# Reshaping a nanobody against a Mucorales HMG box protein

The target, an HMG box domain-containing protein from Mucorales (possibly one domain of it): MTNTAITNTTDTAKNNDEIQRPMNSFMVFRSEKRDEIASRCPGASYCDISKVIAKWWKELPEEEKEPYRERARIAKIEHANMYK

The starting binder, a 125-residue nanobody: DVQLVESGGGLVQPGGSLRLSCAASGRTDGIGTMGWFRQAPGKAREFVVAILWDEILYDAVSLEGRFTISRDNAKNTVYLQINSLRPEDTAVYYCASARFSRGGSSFRGDRGPYWGQGTLVTVSS

Co-folded model of the target and the binder:
């Protein structure tokens, strides 16, 4: 008798271990600003801009954060649909 | 639709100083960044410094010292003060600018980057 009762039968066990996380609103903003800097100020892409971008997000008025919150909301919905 | 005009380059002795200027003209609304690059003979263009909205963004390996940026918002002009000049500072210095939105959606359109023609700095005895 082989011991088979403990075998996990999840076909997508690798997918569970590789939890795909949708970007939150700050991550959306950060990604966009890194891309914009790289395309519009090419040499500046070699600089450490992470702290500057985080400061910009912190100082951004709440109404100007809403487009990024909407994009994060959509990404979360799309992630949930992929699971189904 | 934005023109950048650099000035202030020239021939200077080692140990000297220069102040480069870059004036933006034309449709300057929404210019969110201005900065300086340089290209020495036989080398790739390198980033020196930029003002990105209200932040000064330096090359990651650069130390503040001989190069100082400042901006006159009323004139849409940025300056690069270069002190204690050395022969290795010999290069064409370029001004660059671009439109950015710090908030909301980034809108499409002609936002740059815009480049000046460059101004030659020669450091030679």
């Amino acid at each position: 008798m082989t011991n088979t009762a403990i075998t996990n039968t999840t076909d997508t066990a690798k997918n569970n271990d590789e939890i795909q996380r949708p970007m939150n609103s700050f991550m959306v903003f950060r990604s966009e600003k890194r891309d914009e800097i790289a395309s519009r100020c090419p040499g500046a892409s070699y600089c450490d801009i992470s702290k500057v971008i985080a400061k910009w997000w912190k100082e951004l008025p709440e109404e100007e954060k809403e487009p990024y919150r909407e994009r994060a909301r959509i990404a979360k919905i799309e992630h949930a649909n992929m699971y189904k | 639709d934005v023109q950048l005009v650099e000035s202030g380059g020239g021939l200077v002795q080692p140990g000297g100083s220069l102040r480069l200027s870059c004036a933006a003209s034309g449709r300057t609304d929404g210019i969110g960044t201005m900065g300086w690059f340089r290209q020495a003979p036989g080398k790739a263009r390198e980033f020196v410094v930029a003002i990105l909205w209200d932040e000064i963004l330096y090359d990651a390996v650069s130390l503040e010292g001989r190069f100082t940026i400042s901006r006159d918002n009323a004139k849409n002009t940025v300056y690069l003060q270069i002190n204690s000049l050395r022969p290795e500072d010999t290069a064409v210095y370029y001004c660059a600018s671009a439109r950015f939105s710090r908030g909301g959606s980034s809108f499409r359109g002609d936002r740059g980057p815009y480049w000046g023609q460059g101004t030659l700095v020669t450091v030679s005895s």

The site spans helical target residues, including I37, R40, V52, K55 and W56, and a loop containing P42 and G43. The nanobody meets it with two binding loops, CDR2 and CDR3, while its framework rests against the target loop. Numbering runs sequentially along each chain and follows no antibody scheme.

All complexes here are computer models, and all outcomes are predictions drawn from them, not measurements. Each step mutates the running best, initially the starting binder.

## Step 1: L52F

Problem: What happens when an aromatic ring replaces this CDR2 leucine?

Solution: L52F is expected to hurt. Leucine lies against target I37 and W56, whereas the variant has no reliable placement. Phenylalanine is also hydrophobic, so its size or flat shape may be the trouble.

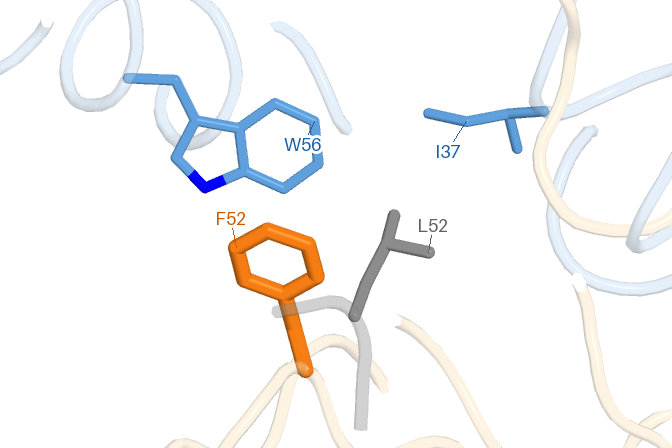
L52F overlaid on the earlier pose, with the old side chain gray, the new one orange, and target I37 and W56 blue. Each close-up shows one of several predicted models, with close polar atoms joined by dashes; a bond that most other predictions lack is treated as absent in the text.

## Step 2: R111S

Problem: How does a small, uncharged serine fare in place of this CDR3 arginine?

Solution: The mutation is predicted to be deleterious. Binder R111 packs against target R40 despite their shared positive charge. Serine removes that repulsion, yet the complex becomes uncertain, suggesting that the long side chain contributes more than its charge costs.

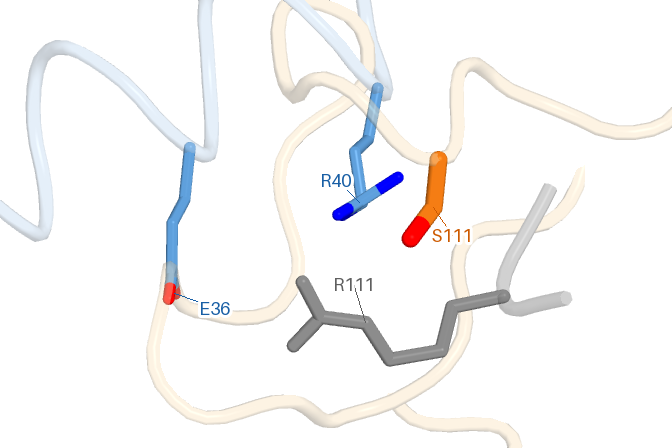
R111S superimposed on the earlier pose, with target E36 and R40.

## Step 3: L52G

Problem: What if CDR2 position 52 has no side chain?

Solution: Removing it is expected to hurt, and the binder's position becomes unclear. Glycine offers nothing to replace leucine against target I37 and W56, and may also loosen the loop.

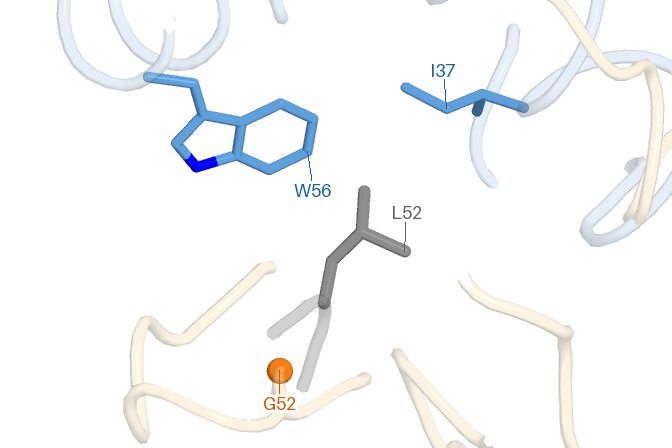
L52G in the earlier pose, beside target I37 and W56.

## Step 4: G112N

Problem: What does a polar amide do at this CDR3 glycine?

Solution: The predicted effect is deleterious. Glycine only grazes target R40, and the variant yields no dependable complex. So faint a contact does not explain the result; the loop may need glycine's backbone freedom.

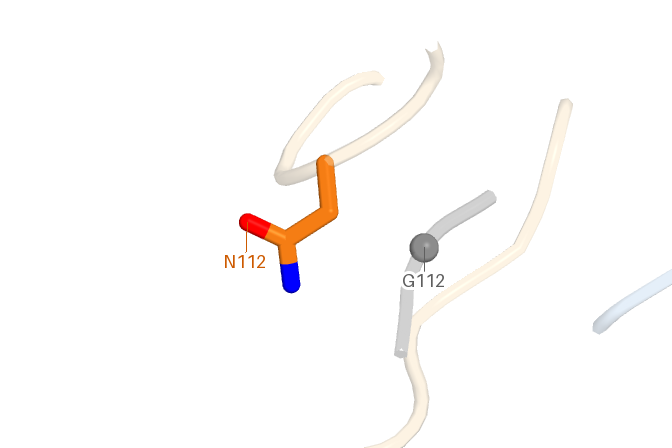
G112N, with no target residue near enough to draw.

## Step 5: W53I

Problem: How does branched isoleucine compare with tryptophan in CDR2?

Solution: W53I is expected to hurt. Binder W53 rests against target W56, but with isoleucine no convincing arrangement emerges. A smaller aliphatic group probably cannot replace the broad indole surface.

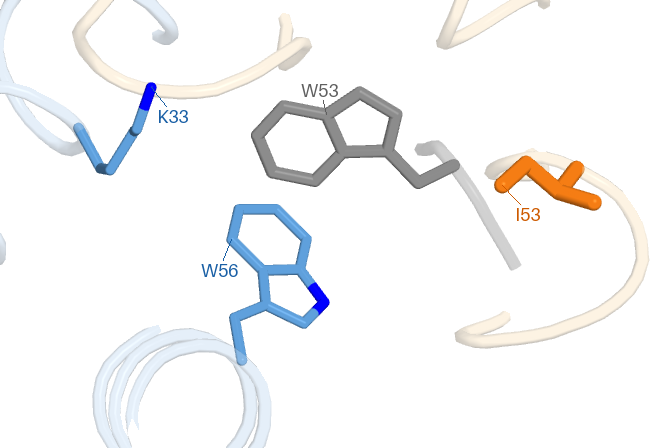
W53I overlaid on the earlier pose, with target K33 and W56.

## Step 6: L52S

Problem: What follows from putting a small hydroxyl side chain at CDR2 position 52?

Solution: Serine is predicted to be deleterious, leaving the binding mode unresolved. Short and polar, it seems a poor substitute for leucine against nonpolar target I37 and W56.

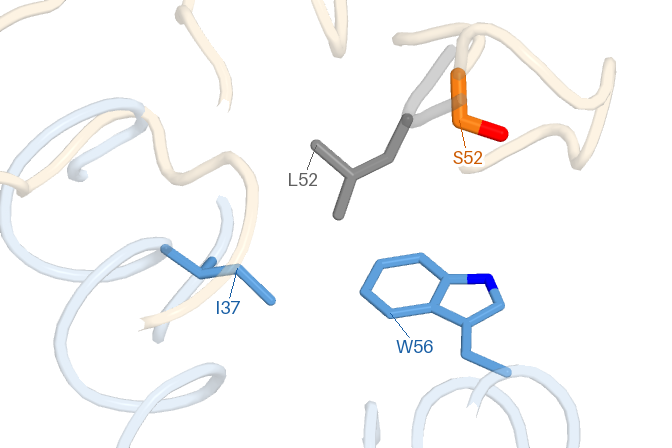
L52S placed on the earlier pose, near target I37 and W56.

## Step 7: L52Y

Problem: And what of tyrosine, which brings both a ring and a hydroxyl?

Solution: L52Y is expected to hurt. Leucine's contacts with target I37 and W56 give way to an uncertain complex. With both larger and smaller replacements faring worse, this position appears to prefer leucine's size and shape.

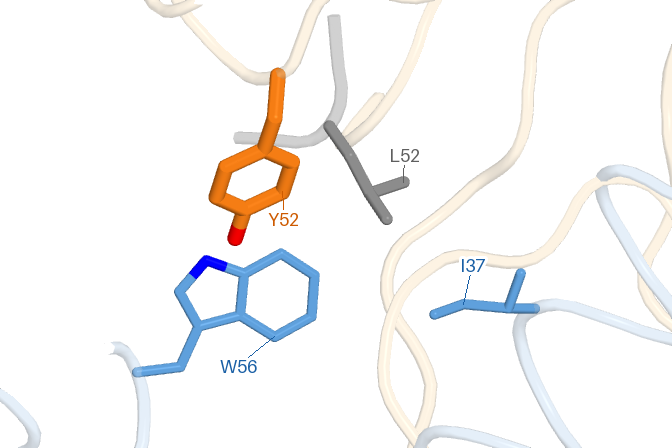
L52Y superimposed on the earlier pose, with target I37 and W56.

## Step 8: G112R

Problem: How does CDR3 respond to a long, positive side chain at position 112?

Solution: Arginine is predicted to be deleterious, and the variant cannot be placed confidently. Repulsion from target R40, which glycine brushes, is conceivable. However, uncharged asparagine also fares worse, so limited room or backbone geometry is the likelier common cause.

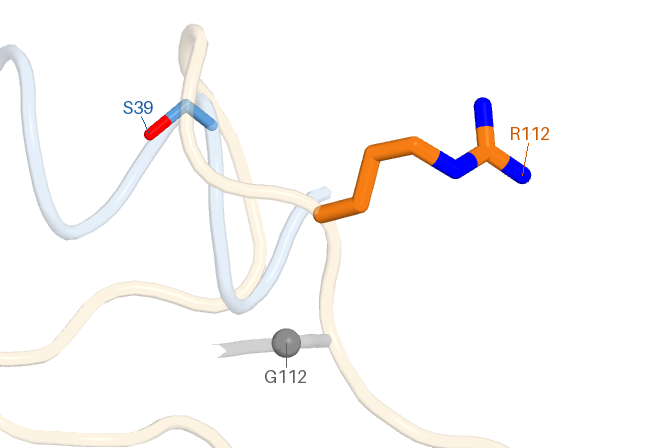
G112R in the earlier pose, beside target S39.

## Step 9: P113L

Problem: What happens when leucine replaces this CDR3 proline?

Solution: The exchange is expected to hurt. Proline only skims target S39 and R40, which hardly explains why the variant lacks a credible pose. Its ring restricts the backbone and may help shape CDR3.

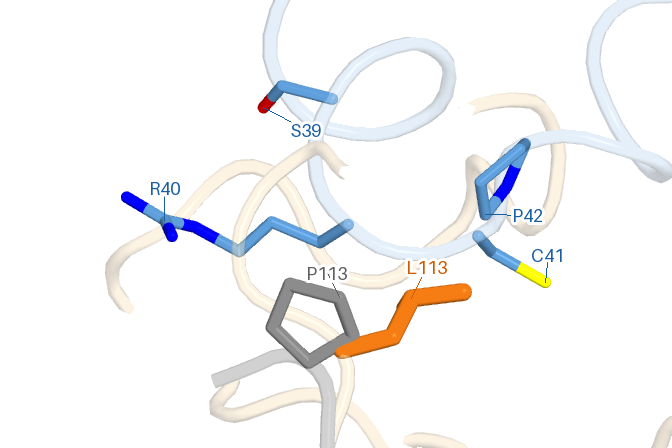
P113L overlaid on the earlier pose, with target S39, R40, C41 and P42.

## Step 10: G103K

Problem: What does lysine change at this glycine in the middle of CDR3?

Solution: G103K is predicted to be neutral. Glycine lightly touches target L60, E64 and Y68, while lysine packs against L60 and E64. Elsewhere, binder F37 loses target G43 and binder W115 loses target P42, perhaps cancelling the gain. The mutation is not kept.

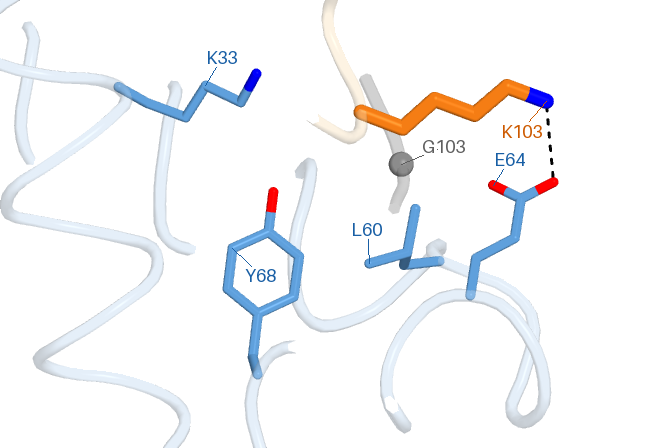
G103K with target K33, L60, E64 and Y68.

## Step 11: A50D

Problem: How does a negative charge fare at this CDR2 alanine?

Solution: Aspartate is expected to hurt. Alanine has no consistent target contact and the variant has no trustworthy placement, so contacts offer no explanation. A charge here might disturb the nanobody's own packing.

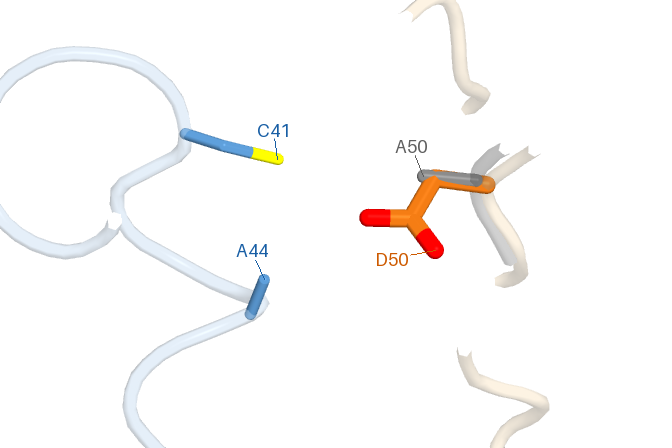
A50D placed on the earlier pose, near target C41 and A44.

## Step 12: Y58G

Problem: What comes of reducing this CDR2 tyrosine to glycine?

Solution: Y58G is predicted to be beneficial and joins the running best. Tyrosine only grazes target C47, and glycine only grazes target A44 and S45.

The larger changes lie elsewhere. Binder T33 now meets target R40, binder F47 meets target C41, and binder D54 hydrogen-bonds to target W56. Binder F37, R111 and W115 lose their packing with target G43, R40 and P42, respectively. Removing the bulky ring may let the interface settle differently.

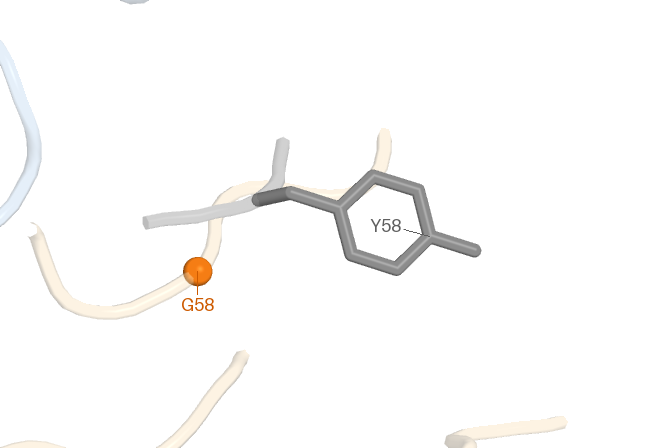
Y58G, with no target residue close enough to show.

## Step 13: D54L

Problem: With Y58G in place, what if this CDR2 aspartate becomes hydrophobic?

Solution: D54L is expected to hurt. Aspartate forms a salt bridge with target K55 and a hydrogen bond with target W56, although it lies near the target's negative E59. Leucine's side chain can make neither bond, and the pose becomes doubtful. Those attractions apparently outweigh the repulsion.

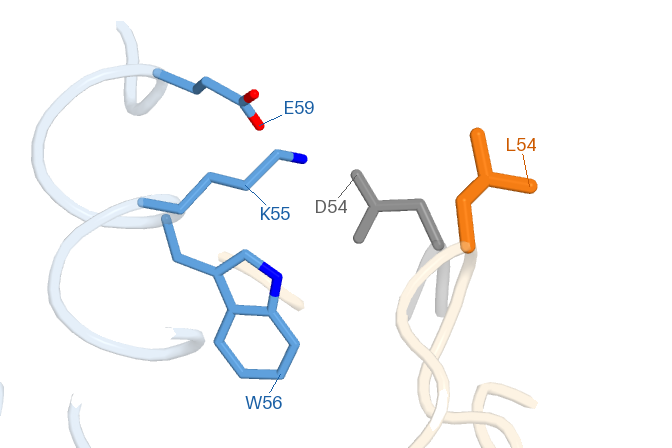
D54L superimposed on the earlier pose, with target K55, W56 and E59.

## Step 14: E55I

Problem: How does isoleucine compare with the neighboring CDR2 glutamate?

Solution: It is predicted to be deleterious. Glutamate packs against target V52 and K55 and pairs with the latter's charge, whereas the variant has no secure placement. Hydrophobic surface alone probably cannot replace that salt bridge.

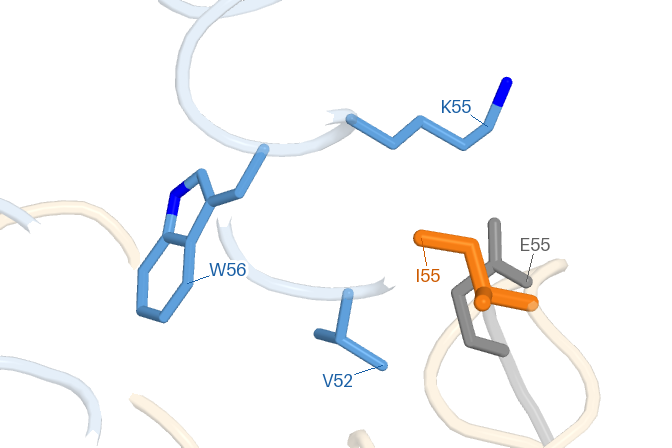
E55I with target V52, K55 and W56.

## Step 15: R99Y

Problem: What happens when this CDR3 arginine trades its charge for an aromatic ring?

Solution: The predicted effect is neutral, so arginine stays. A backbone hydrogen bond with target R40 dwindles to a light touch. In possible compensation, binder G104 gains backbone hydrogen bonds with target K33 and Y68, and binder R111 no longer holds its charge near target R40.

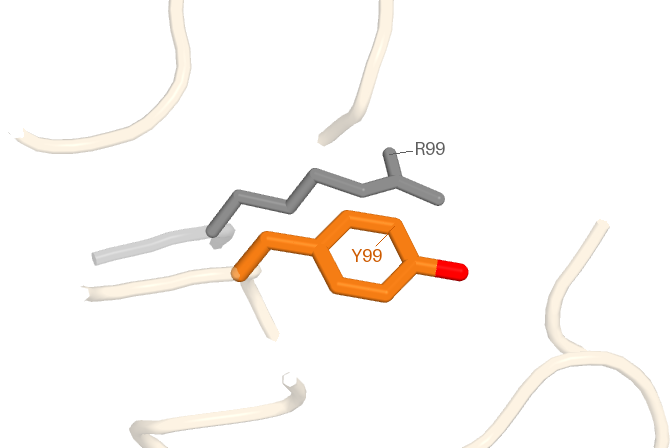
R99Y, with no target residue within drawing range.

## Step 16: G104L

Problem: What does a branched hydrophobic side chain do at CDR3 position 104?

Solution: G104L is expected to hurt severely. Glycine lightly touches target E64, P67 and Y68, and with leucine no reliable complex emerges. The loop may pass too close to that helix to accommodate the bulk, or may need glycine's flexibility.

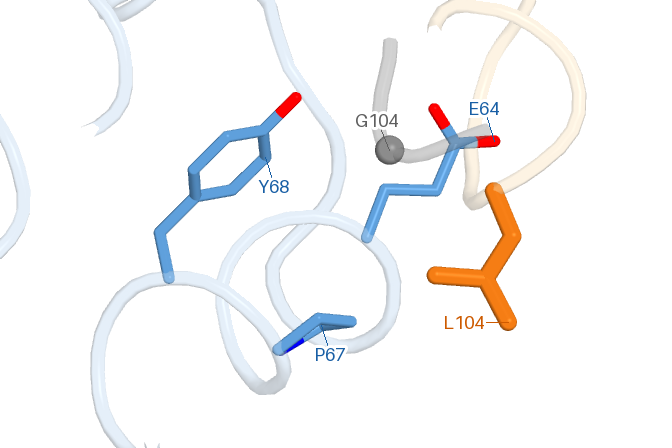
G104L with target E64, P67 and Y68.

## Step 17: A98L

Problem: What does leucine do in place of alanine near the start of CDR3?

Solution: A98L is expected to help greatly and joins Y58G in the running best. Alanine packs against target R40, whereas L98 has a backbone hydrogen bond with it.

Farther away, binder L57 gains packing with target I49, binder G58 gains a backbone hydrogen bond with target D48, and the backbones of binder V61 and target G43 bond together. Binder T33, F37 and L52 lose their packing with target R40, P42 and I37, respectively. Leucine's side chain cannot hydrogen-bond, so its bulk probably acts by reseating the binder.

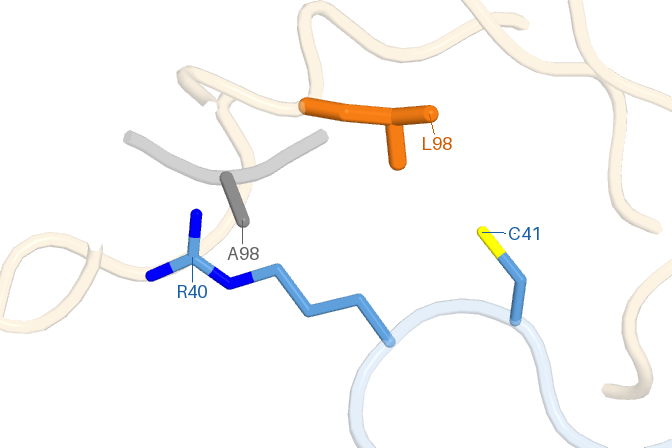
A98L with target R40 and C41.

## Step 18: L57K

Problem: With both mutations carried forward, how does lysine fare at this CDR2 leucine?

Solution: L57K is predicted to be strongly deleterious. Leucine nestles against target C41, D48 and I49, while the variant's position is unresolved. Although D48 offers an opposite charge, burying lysine among otherwise nonpolar neighbors probably costs too much.

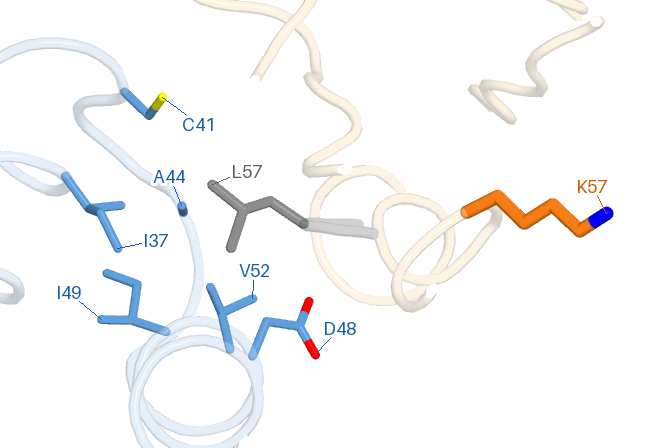
L57K overlaid on the earlier pose, with target I37, C41, A44, D48, I49 and V52.

## Step 19: G58S

Problem: What if CDR2 position 58 takes a small polar side chain?

Solution: Serine is predicted to be neutral, and glycine stays. S58 keeps the backbone hydrogen bond with target D48 and adds one between its backbone and that of target S45. Binder A60 takes over from V61 in bonding to target G43, and V61 stops packing against target S45. Binder D54 gains a salt bridge with target K55 but approaches the like charge of target E59. These exchanges appear to balance.

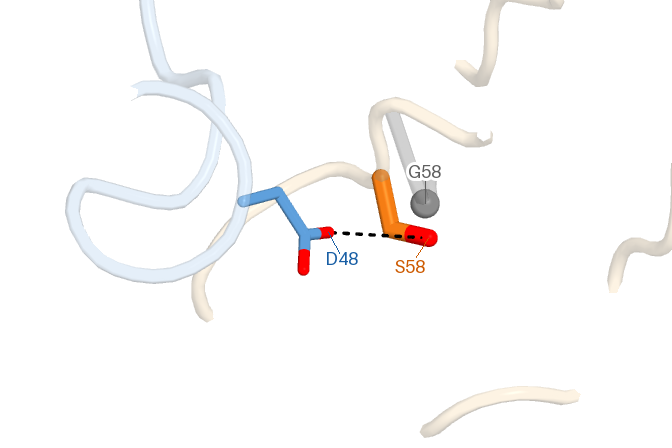
G58S with target D48.

## The resulting design

The overall best carries Y58G and A98L. It is predicted to bind far better than the start, with moderate confidence in its modeled interface.

Its sequence: DVQLVESGGGLVQPGGSLRLSCAASGRTDGIGTMGWFRQAPGKAREFVVAILWDEILGDAVSLEGRFTISRDNAKNTVYLQINSLRPEDTAVYYCASLRFSRGGSSFRGDRGPYWGQGTLVTVSS

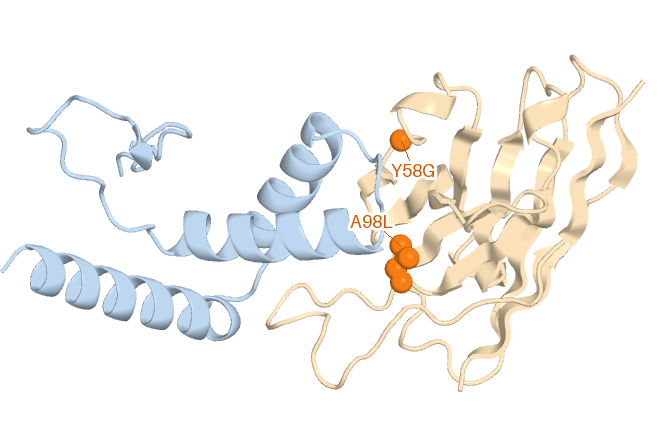
The whole final complex, with the target pale blue, the binder pale orange, and side chains that differ from the start as orange spheres.

## What this target wants from a binder

In CDR2, the predictions favor well-fitted hydrophobic side chains: L52 against target V52 and W56, W53 against target W56, and L57 against target C41, D48 and I49. They also favor keeping binder D54 and E55 acidic near target K55, with E55 providing the final salt bridge. Binder position 58 does well when small, with glycine and serine comparable.

In CDR3, they favor leucine over alanine at 98. Binder L98, R99, S106 and R111 engage target R40 through backbone hydrogen bonds. Binder F100 covers target E36, I37, R40, C41 and W56, binder R102 pairs with target E59, and framework F47 and V61 hold the target loop, though no mutation tests these four positions.

The predictions disfavor aromatic or tiny residues at binder position 52, isoleucine at 53, hydrophobic replacements at 54 and 55, aspartate at 50 and especially lysine at 57. They also favor retaining R111, G112, P113 and above all G104, where even a slight contact may belong to a residue that shapes the loop.